# Fitting a helical minibinder to a Pseudomonas Knr4/Smi1-like protein

The site considered here, on a Knr4/Smi1-like domain-containing protein from Pseudomonas, mixes acidic side chains and exposed backbone with scattered hydrophobic groups. A binder that covers such a surface displaces water from polar atoms and must supply hydrogen bonds in return, while still packing closely against the nonpolar ones. All structures and binding outcomes described below are computed predictions, and none is measured.

The target sequence is: MSMYLDYQNAKGKGSLIDRMIPISPNDEAAIRALYPAIPADYIDFLLTVGAGEIGDAAFELYSGPVEPEEIYGDSDGVENVLLIGDDLQGYNVGYDIDTWNVVEIDPTNRRTRKVASNFESFIRALVTTYS

The starting minibinder, 64 residues long, is: MTREELKEKLKELVIEEKEKGEKKPFYKAYLKFRIKYFNPSYSDLEFIKIKNYVFNQVFKEFFK

Predicted complex (target, then binder):
Amino acid sequence: MSMYLDYQNAKGKGSLIDRMIPISPNDEAAIRALYPAIPADYIDFLLTVGAGEIGDAAFELYSGPVEPEEIYGDSDGVENVLLIGDDLQGYNVGYDIDTWNVVEIDPTNRRTRKVASNFESFIRALVTTYS
Amino acid sequence: MTREELKEKLKELVIEEKEKGEKKPFYKAYLKFRIKYFNPSYSDLEFIKIKNYVFNQVFKEFFK
Repeated sequence: MSMYLDYQNAKGKGSLIDRMIPISPNDEAAIRALYPAIPADYIDFLLTVGAGEIGDAAFELYSGPVEPEEIYGDSDGVENVLLIGDDLQGYNVGYDIDTWNVVEIDPTNRRTRKVASNFESFIRALVTTYS
Repeated sequence: MTREELKEKLKELVIEEKEKGEKKPFYKAYLKFRIKYFNPSYSDLEFIKIKNYVFNQVFKEFFK
């Protein structure tokens, strides 16, 4: 049973998550093949609520994790980070893969700041903030 | 369009917003850049990667 039934029930009713598009089982399999330790609450959200824009360009959640090199051109200072979204203003959000805490990355210096202990806490706080 | 071409397009927009006296020229330029060159739908991860790569490369040039 999905931990996000409340969000699923809210979709299509003017909610911040209306435009999110669930990933496929094939997408899930590809993610888990590359990242076997990826947290289940993140994958459950992608499968049952989806990826994409939250609110009116408040945040974009990626349809899968992205290596820092693909976003920054290198991994200097963020070798332990796996990116999952951004605020559309340069601040990325990702996982610290040593702890699986959710962190925010400052684009000016690539310093990380813990913003949640897990994805569910992160995403619920985000949705509440922009509601 | 190539990543280098997109970088030049974003740089042009940043300079334009700066010349207009925009208070936050880089972020205004990036908004216009996204609207002009990328579909508002964020369902395609490859476009998200390209868009964010371009942002970060240009950001470094203006905020070193």

Each trial makes one or more substitutions in the parent, the best design so far, and is judged against it. Substituted residues always belong to the binder, and their partners are identified as the target's.

## Trial 1: K51R

K51, in binder helix 3, forms a salt bridge with target E60. The prediction for K51R is a large loss in affinity. The variant cannot be placed reliably on the target, so contacts cannot explain why a substitution that conserves charge costs so much. The starting design remains the parent.

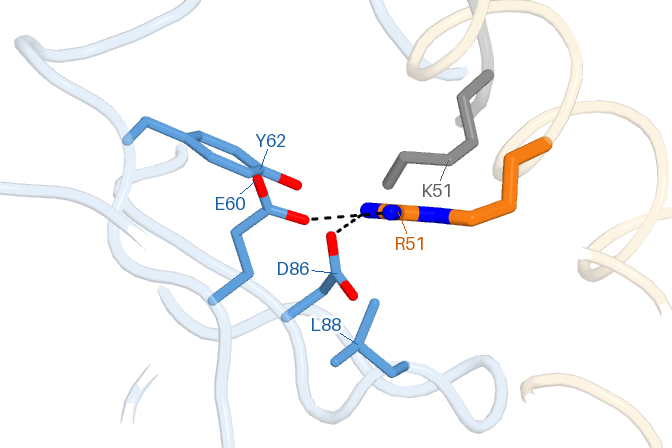
K51R near target E60, Y62, D86 and L88, with the old side chain gray, the new one orange and target residues blue. Here and below, any dashes link polar atoms that lie close in one sampled model; the description keeps to bonds found in a majority of the models.

## Trial 2: R3E+R34K+L45I+N56E

R3 in helix 1 grazes target E70, and R34 in helix 2 rests on target L88. In helix 3, L45 contacts target Y62 and V66, while N56 hydrogen-bonds to the backbone of target I71. Against the parent, this variant is predicted to bind far more weakly and is dropped. No dependable complex emerges, and no single substitution can be blamed.

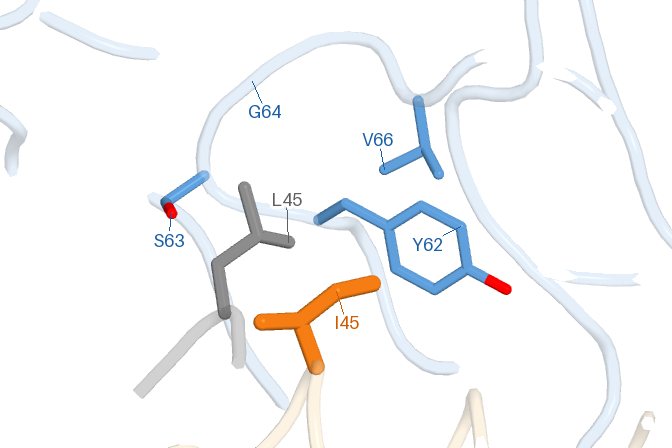
L45I, overlaid on the parent's pose, beside target Y62, S63, G64 and V66.

## Trial 3: Y27R+N52V+F59T+K60I

Y27 in helix 2 lies against target Q89. Along helix 3, N52 hydrogen-bonds to target D86, F59 covers target P107 and T108, and K60 pairs with target D74. The computed outcome for target engagement is a loss, and the parent stands. Valine and isoleucine cannot reproduce those polar interactions, which may contribute, but the variant's placement is uncertain.

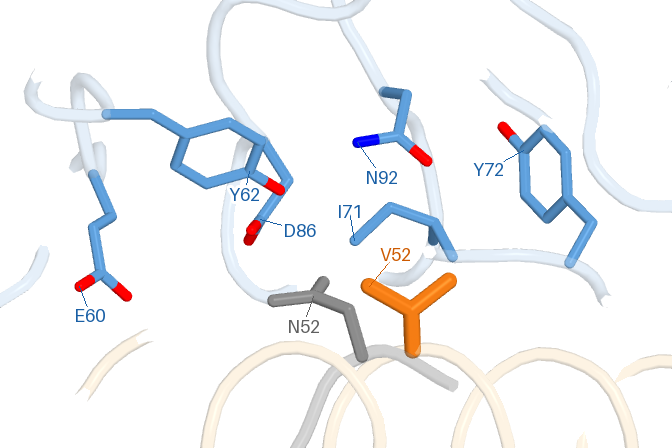
N52V among target Y62, I71, D86 and N92.

## Trial 4: Y42N+S43G+K51R+F63L

In the loop before helix 3, Y42 has no steady partner and S43 only brushes target I21. K51 pairs with target E60, and F63, late in helix 3, makes no lasting contact. Predicted binding under these substitutions is improved, and all four are carried forward.

N42 now touches target I21, the G43 backbone hydrogen-bonds to target E60 and S63, R51 bridges target E60 and D86, and L63 meets target T108. Glycine's conformational freedom may let the loop approach more closely. Credit cannot be divided, but the contrast with trial 1 suggests that the effect of R51 depends on the accompanying substitutions.

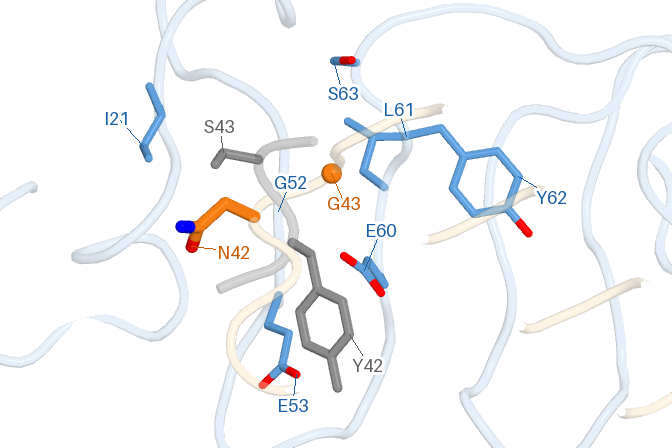
S43G and Y42N with target I21, E53, E60 and S63.

## Trial 5: F59L

F59, in helix 3, sits against the target loop residues P107 and T108. With leucine there, modelled affinity improves, and the variant becomes the parent. L59 keeps both partners and binder F55 now also reaches target P107, although N42 leaves target I21. The smaller side chain plausibly lets this end of the helix settle more snugly.

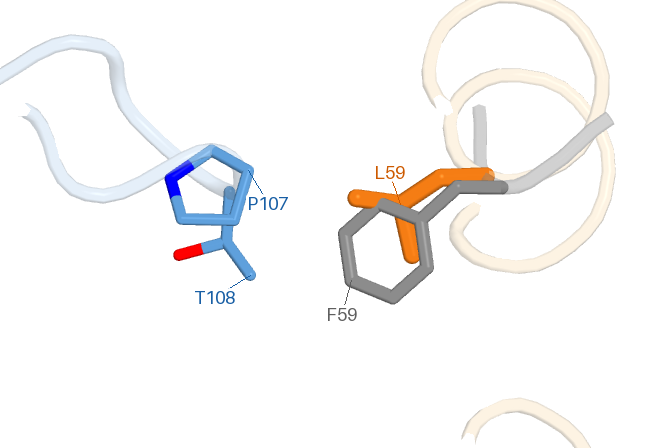
F59L against target P107 and T108.

## Trial 6: Y30W+I48W+N56Q+L63Y

Y30 in helix 2 contacts target Q89. In helix 3, I48 touches target E60 and Y62, N56 bonds to the target I71 backbone, and L63 meets target T108. Put simply, the variant is expected to hold the target less tightly, so it is set aside.

W30, W48 and Q56 each find a new hydrogen bond, but Y63 has no steady partner, and the binder loop loses bonds from S41 to target E60 and from G43 to target S63. The added bulk may unseat existing contacts.

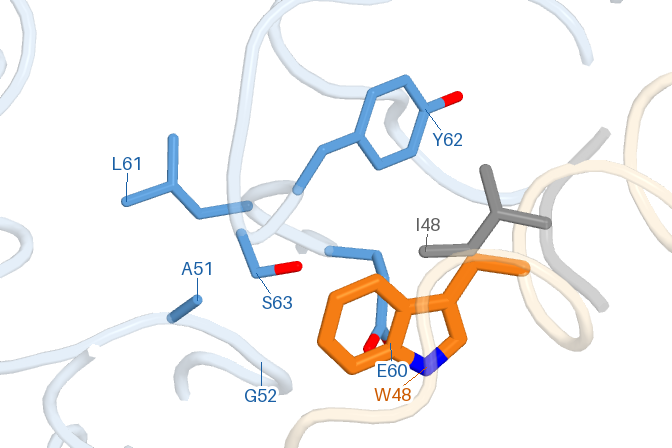
I48W beside target G52, E60 and Y62.

## Trial 7: S41K+K49H+N52M+Q57W

Loop residue S41 hydrogen-bonds to target E60. In helix 3, K49 lies along target V66 and E70, N52 bonds to target Y62, D86 and N92, and Q57 bonds to the target Y72 backbone. The calculation points to a large loss in affinity, and the parent is kept. No trustworthy geometry results, though methionine's inability to replace the N52 hydrogen bonds is one possible cause.

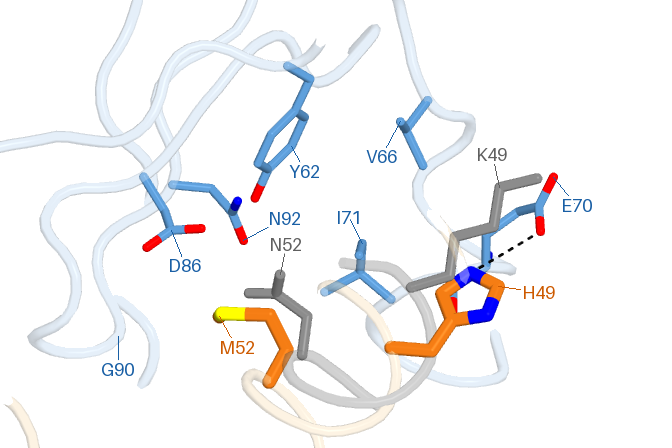
N52M and K49H near target Y62, V66, E70, D86 and N92.

## Trial 8: F55N

F55, in helix 3, presses against target Q89, G90 and P107. Compared with the parent, F55N is predicted to bind much more weakly and is rejected. Its binding mode is unresolved, but the substitution is isolated, so a reasonable inference is that these target loops need a broad nonpolar surface that a small amide cannot offer.

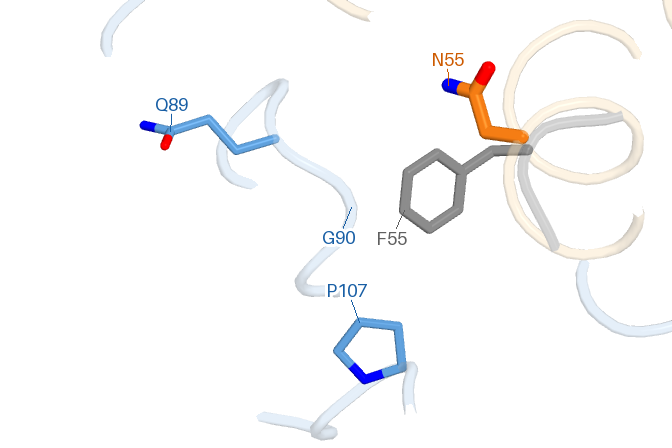
F55N with target Q89, G90 and P107.

## Trial 9: Y30W+L45R+R51S+N52Q

Y30 contacts target Q89, L45 skims the target around S63, R51 pairs with target E60 and D86, and N52 bonds to target Y62, D86 and N92. The modelled outcome for engagement is a large loss, leaving the parent in place.

W30 and R45 bond to the target backbone at L88 and P65, respectively. However, S51 has no steady contact, and Q52 retains only its packing against target I71. Losing the polar network around target D86 is the likeliest explanation, although no substitution is isolated.

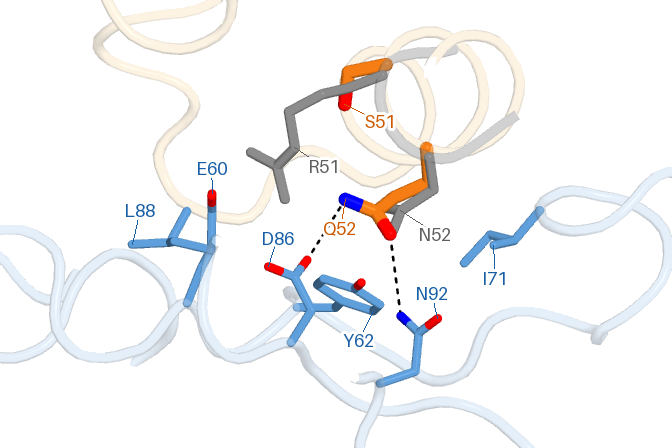
N52Q and R51S facing target E60, Y62, D86 and N92.

## Trial 10: I48V

I48, in helix 3, rests on target E60 and Y62. With valine, predicted affinity improves, and I48V joins the parent. V48 keeps only target Y62, while L45 settles against target S63. Binder S41 trades its hydrogen bond to target E60 for packing and gains a backbone-to-backbone bond with target E53. Removing one carbon probably gives the neighbouring loop room to seat itself.

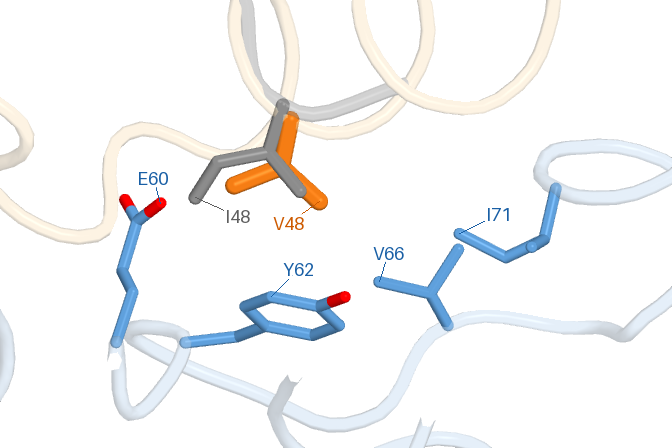
I48V beside target E60, Y62, V66 and I71.

## Trial 11: Y30W

Y30, in helix 2, leans on target Q89. In short, Y30W is computed to loosen the binder's hold, and tyrosine stays. W30 hydrogen-bonds to the target L88 backbone, but binder S41 loses its contacts with target E53 and E60. The larger ring appears to gain a local bond at the loop's expense.

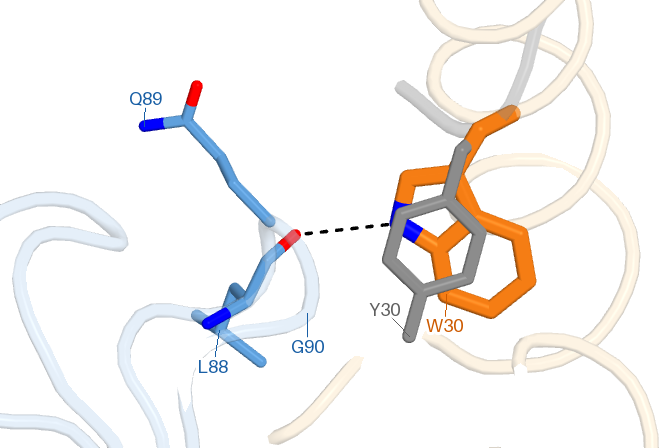
Y30W near target L88, Q89 and G90.

## Trial 12: K49L

K49, in helix 3, runs alongside target V66 and E70. The prediction for K49L is a steep fall in affinity, so lysine is retained. L49 keeps target V66 but not E70, and the binder loop loses contacts with target E53 and E60. A long, positive side chain probably suits this acidic edge, even without a steady salt bridge.

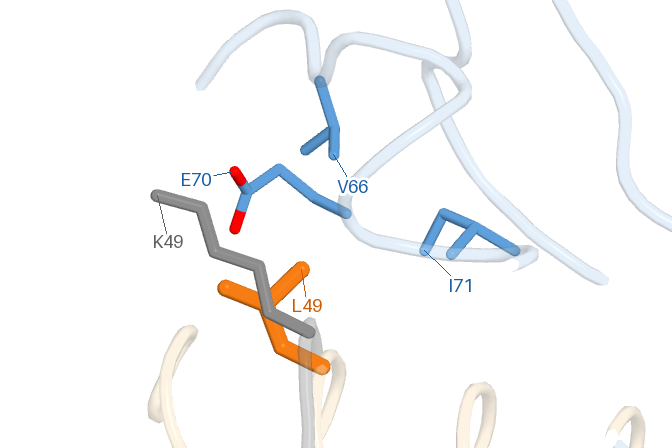
K49L against target V66, E70 and I71.

## Trial 13: V48K+R51M+N52I+L59D

Within helix 3, V48 contacts target Y62, R51 and N52 share target D86 among their polar partners, and L59 covers target P107 and T108. Relative to the parent, the variant is predicted to bind far more weakly and is discarded. It has no reliable docked arrangement. Placing charges at packing positions and nonpolar groups at polar ones presumably mismatches the surface.

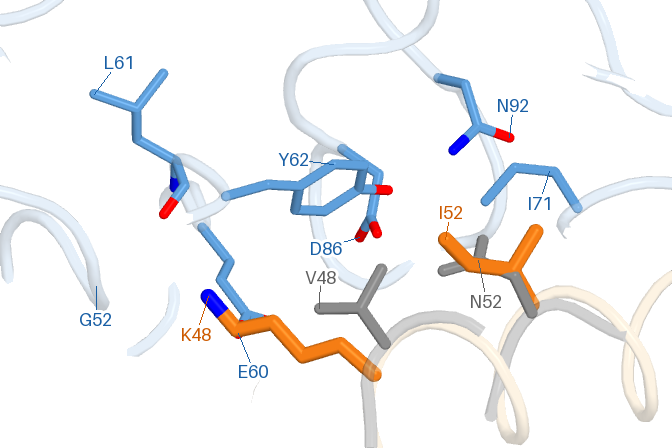
V48K and N52I, overlaid on the parent's pose, with target E60, Y62, I71, D86 and N92.

## Trial 14: K36E

K36, in helix 2, has no regular contact with the target. The computed outcome of K36E is essentially no change, and the parent is kept. E36 likewise finds no partner, which probably explains why the charge reversal is tolerated.

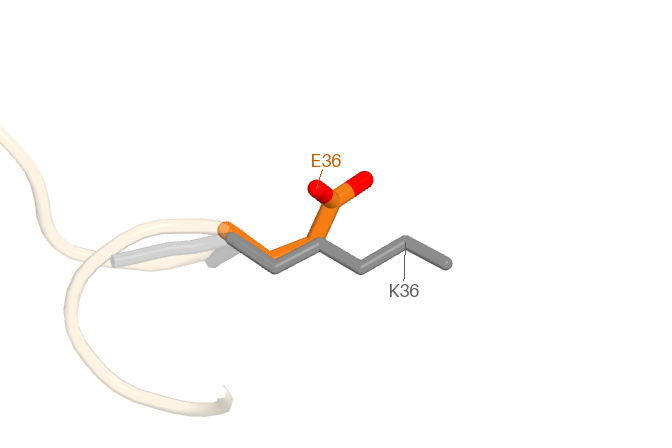
K36E, with no target residue near enough to be drawn.

## Trial 15: N56R

N56, in helix 3, hydrogen-bonds to the target I71 backbone and touches target Y72. Predicted binding under N56R is severely impaired, so asparagine remains.

R56 contacts target I71 and Y72 and bonds to target N92 and the target G90 backbone. Meanwhile, binder N52 loses its bond to target N92, and binder Y53 loses its contacts with target I71 and G73. The longer side chain seems to overshoot its original partner and compete with a neighbour.

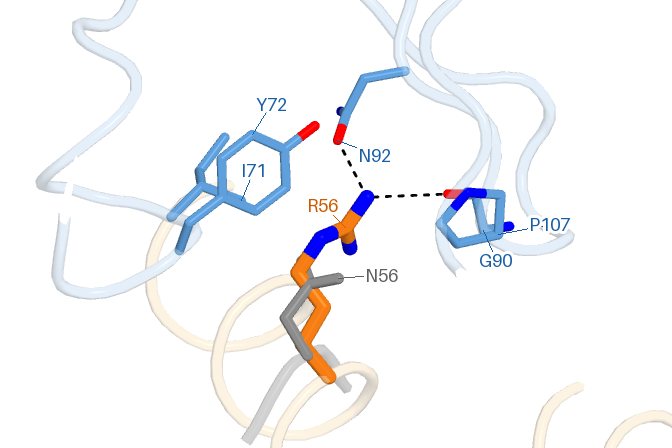
N56R among target I71, Y72, G90 and N92.

## Trial 16: S41H

Loop residue S41 makes a backbone-to-backbone bond with target E53 and lies against target E60. With histidine, modelled affinity is roughly maintained, and the substitution is not adopted. H41 preserves both interactions and adds target L88 without evident benefit, suggesting that the backbone matters more here than the side chain.

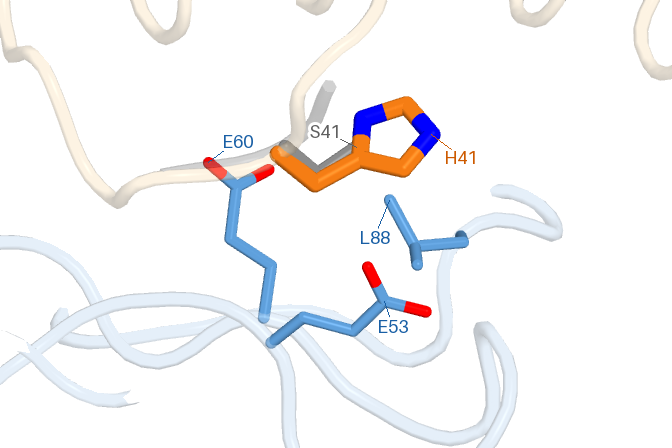
S41H with target E53, E60 and L88.

## Trial 17: S41P+N42K+L45P+V48I

S41 engages target E53 and E60, N42 grazes the target around I21 and G52, L45 contacts target S63 and G64, and V48 rests on target Y62. Put simply, the variant is expected to stick less tightly, and it is not kept.

P41 retains the bond to target E53, and the K42 backbone bonds to target E60, but P45 scarcely reaches target S63. I48 again touches target E60, reversing trial 10. That reversal and the thinner packing at position 45 may both contribute.

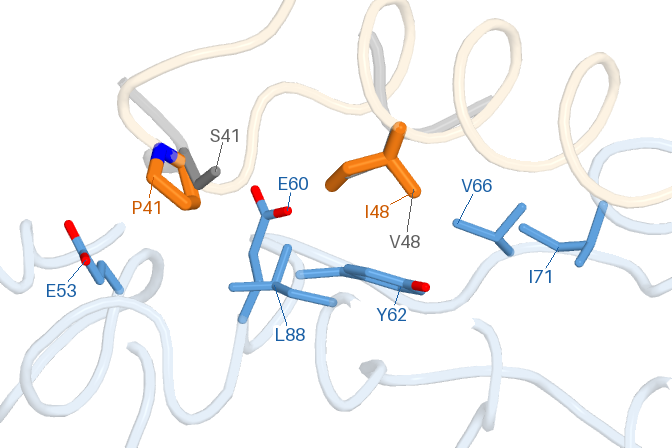
S41P and V48I near target E53, E60, Y62 and L88.

## Trial 18: L45F

L45, early in helix 3, lies over target S63 and G64. The calculation indicates a loss in affinity for L45F, so leucine stays. F45 keeps both partners and adds target V66, and the contacts therefore do not explain the result.

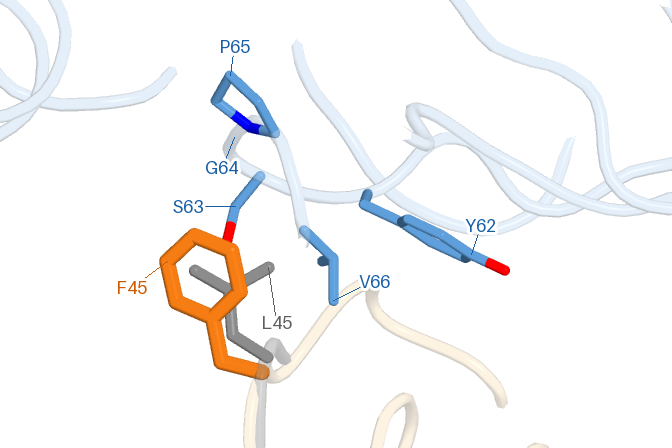
L45F beside target S63, G64 and V66.

## Trial 19: Y30Q

The Y30 ring in helix 2 abuts target Q89. Set against the parent, Y30Q is predicted to bind more weakly and is not retained. Q30 shifts to target L88. Binder R34 exchanges its bond to the target L88 backbone for salt bridges with target E53 and E60, while Y53 loses its bond to target I71 and F55 leaves target P107. Tyrosine may help to keep both helices in register.

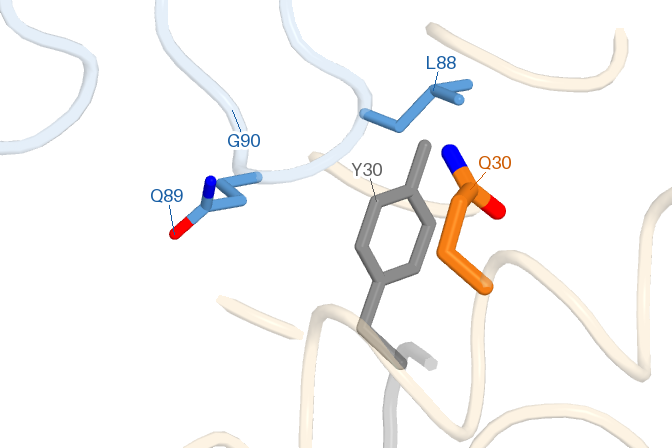
Y30Q with target L88, Q89 and G90.

## The resulting design and what the site asks of it

The best design is that of trial 10, Y42N+S43G+I48V+K51R+F59L+F63L, which is predicted to bind far better than the starting design and has a confidently modelled interface.

Its sequence is: MTREELKEKLKELVIEEKEKGEKKPFYKAYLKFRIKYFNPSNGDLEFVKIRNYVFNQVLKEFLK

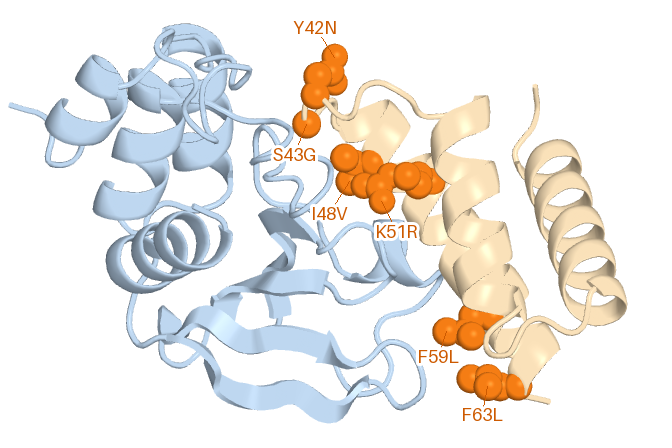
The whole final complex, with the target pale blue, the binder pale orange and side chains that differ from the start as orange spheres.

The predictions favor an interface carried by binder helix 3, with a precisely fitted polar centre. Asparagine at 52 reaches target Y62, D86 and N92, and asparagine at 56 meets the target backbone. Arginine at 51 spans target E60 and D86, but is favored only in combination, having arrived with N42, G43 and L63. Lysine is preferred to leucine at 49, beside target E70.

Around this centre, the predictions favor packing groups of the appropriate size: phenylalanine at 55, tyrosine at 30, leucine rather than phenylalanine at 45 and 59, and valine rather than isoleucine at 48. The loop at 41 to 43 appears to contribute mainly through its backbone, which meets target E53, E60 and S63.

The changes to avoid, on this computed evidence, are replacing the central asparagines with longer or nonpolar residues (tested at 52 only in combination), exchanging the rings at 30 and 55 for amides, and adding bulk that dislodges the loop. On this target, a new hydrogen bond or salt bridge does not by itself signal a predicted gain, and must be weighed against the contacts it displaces.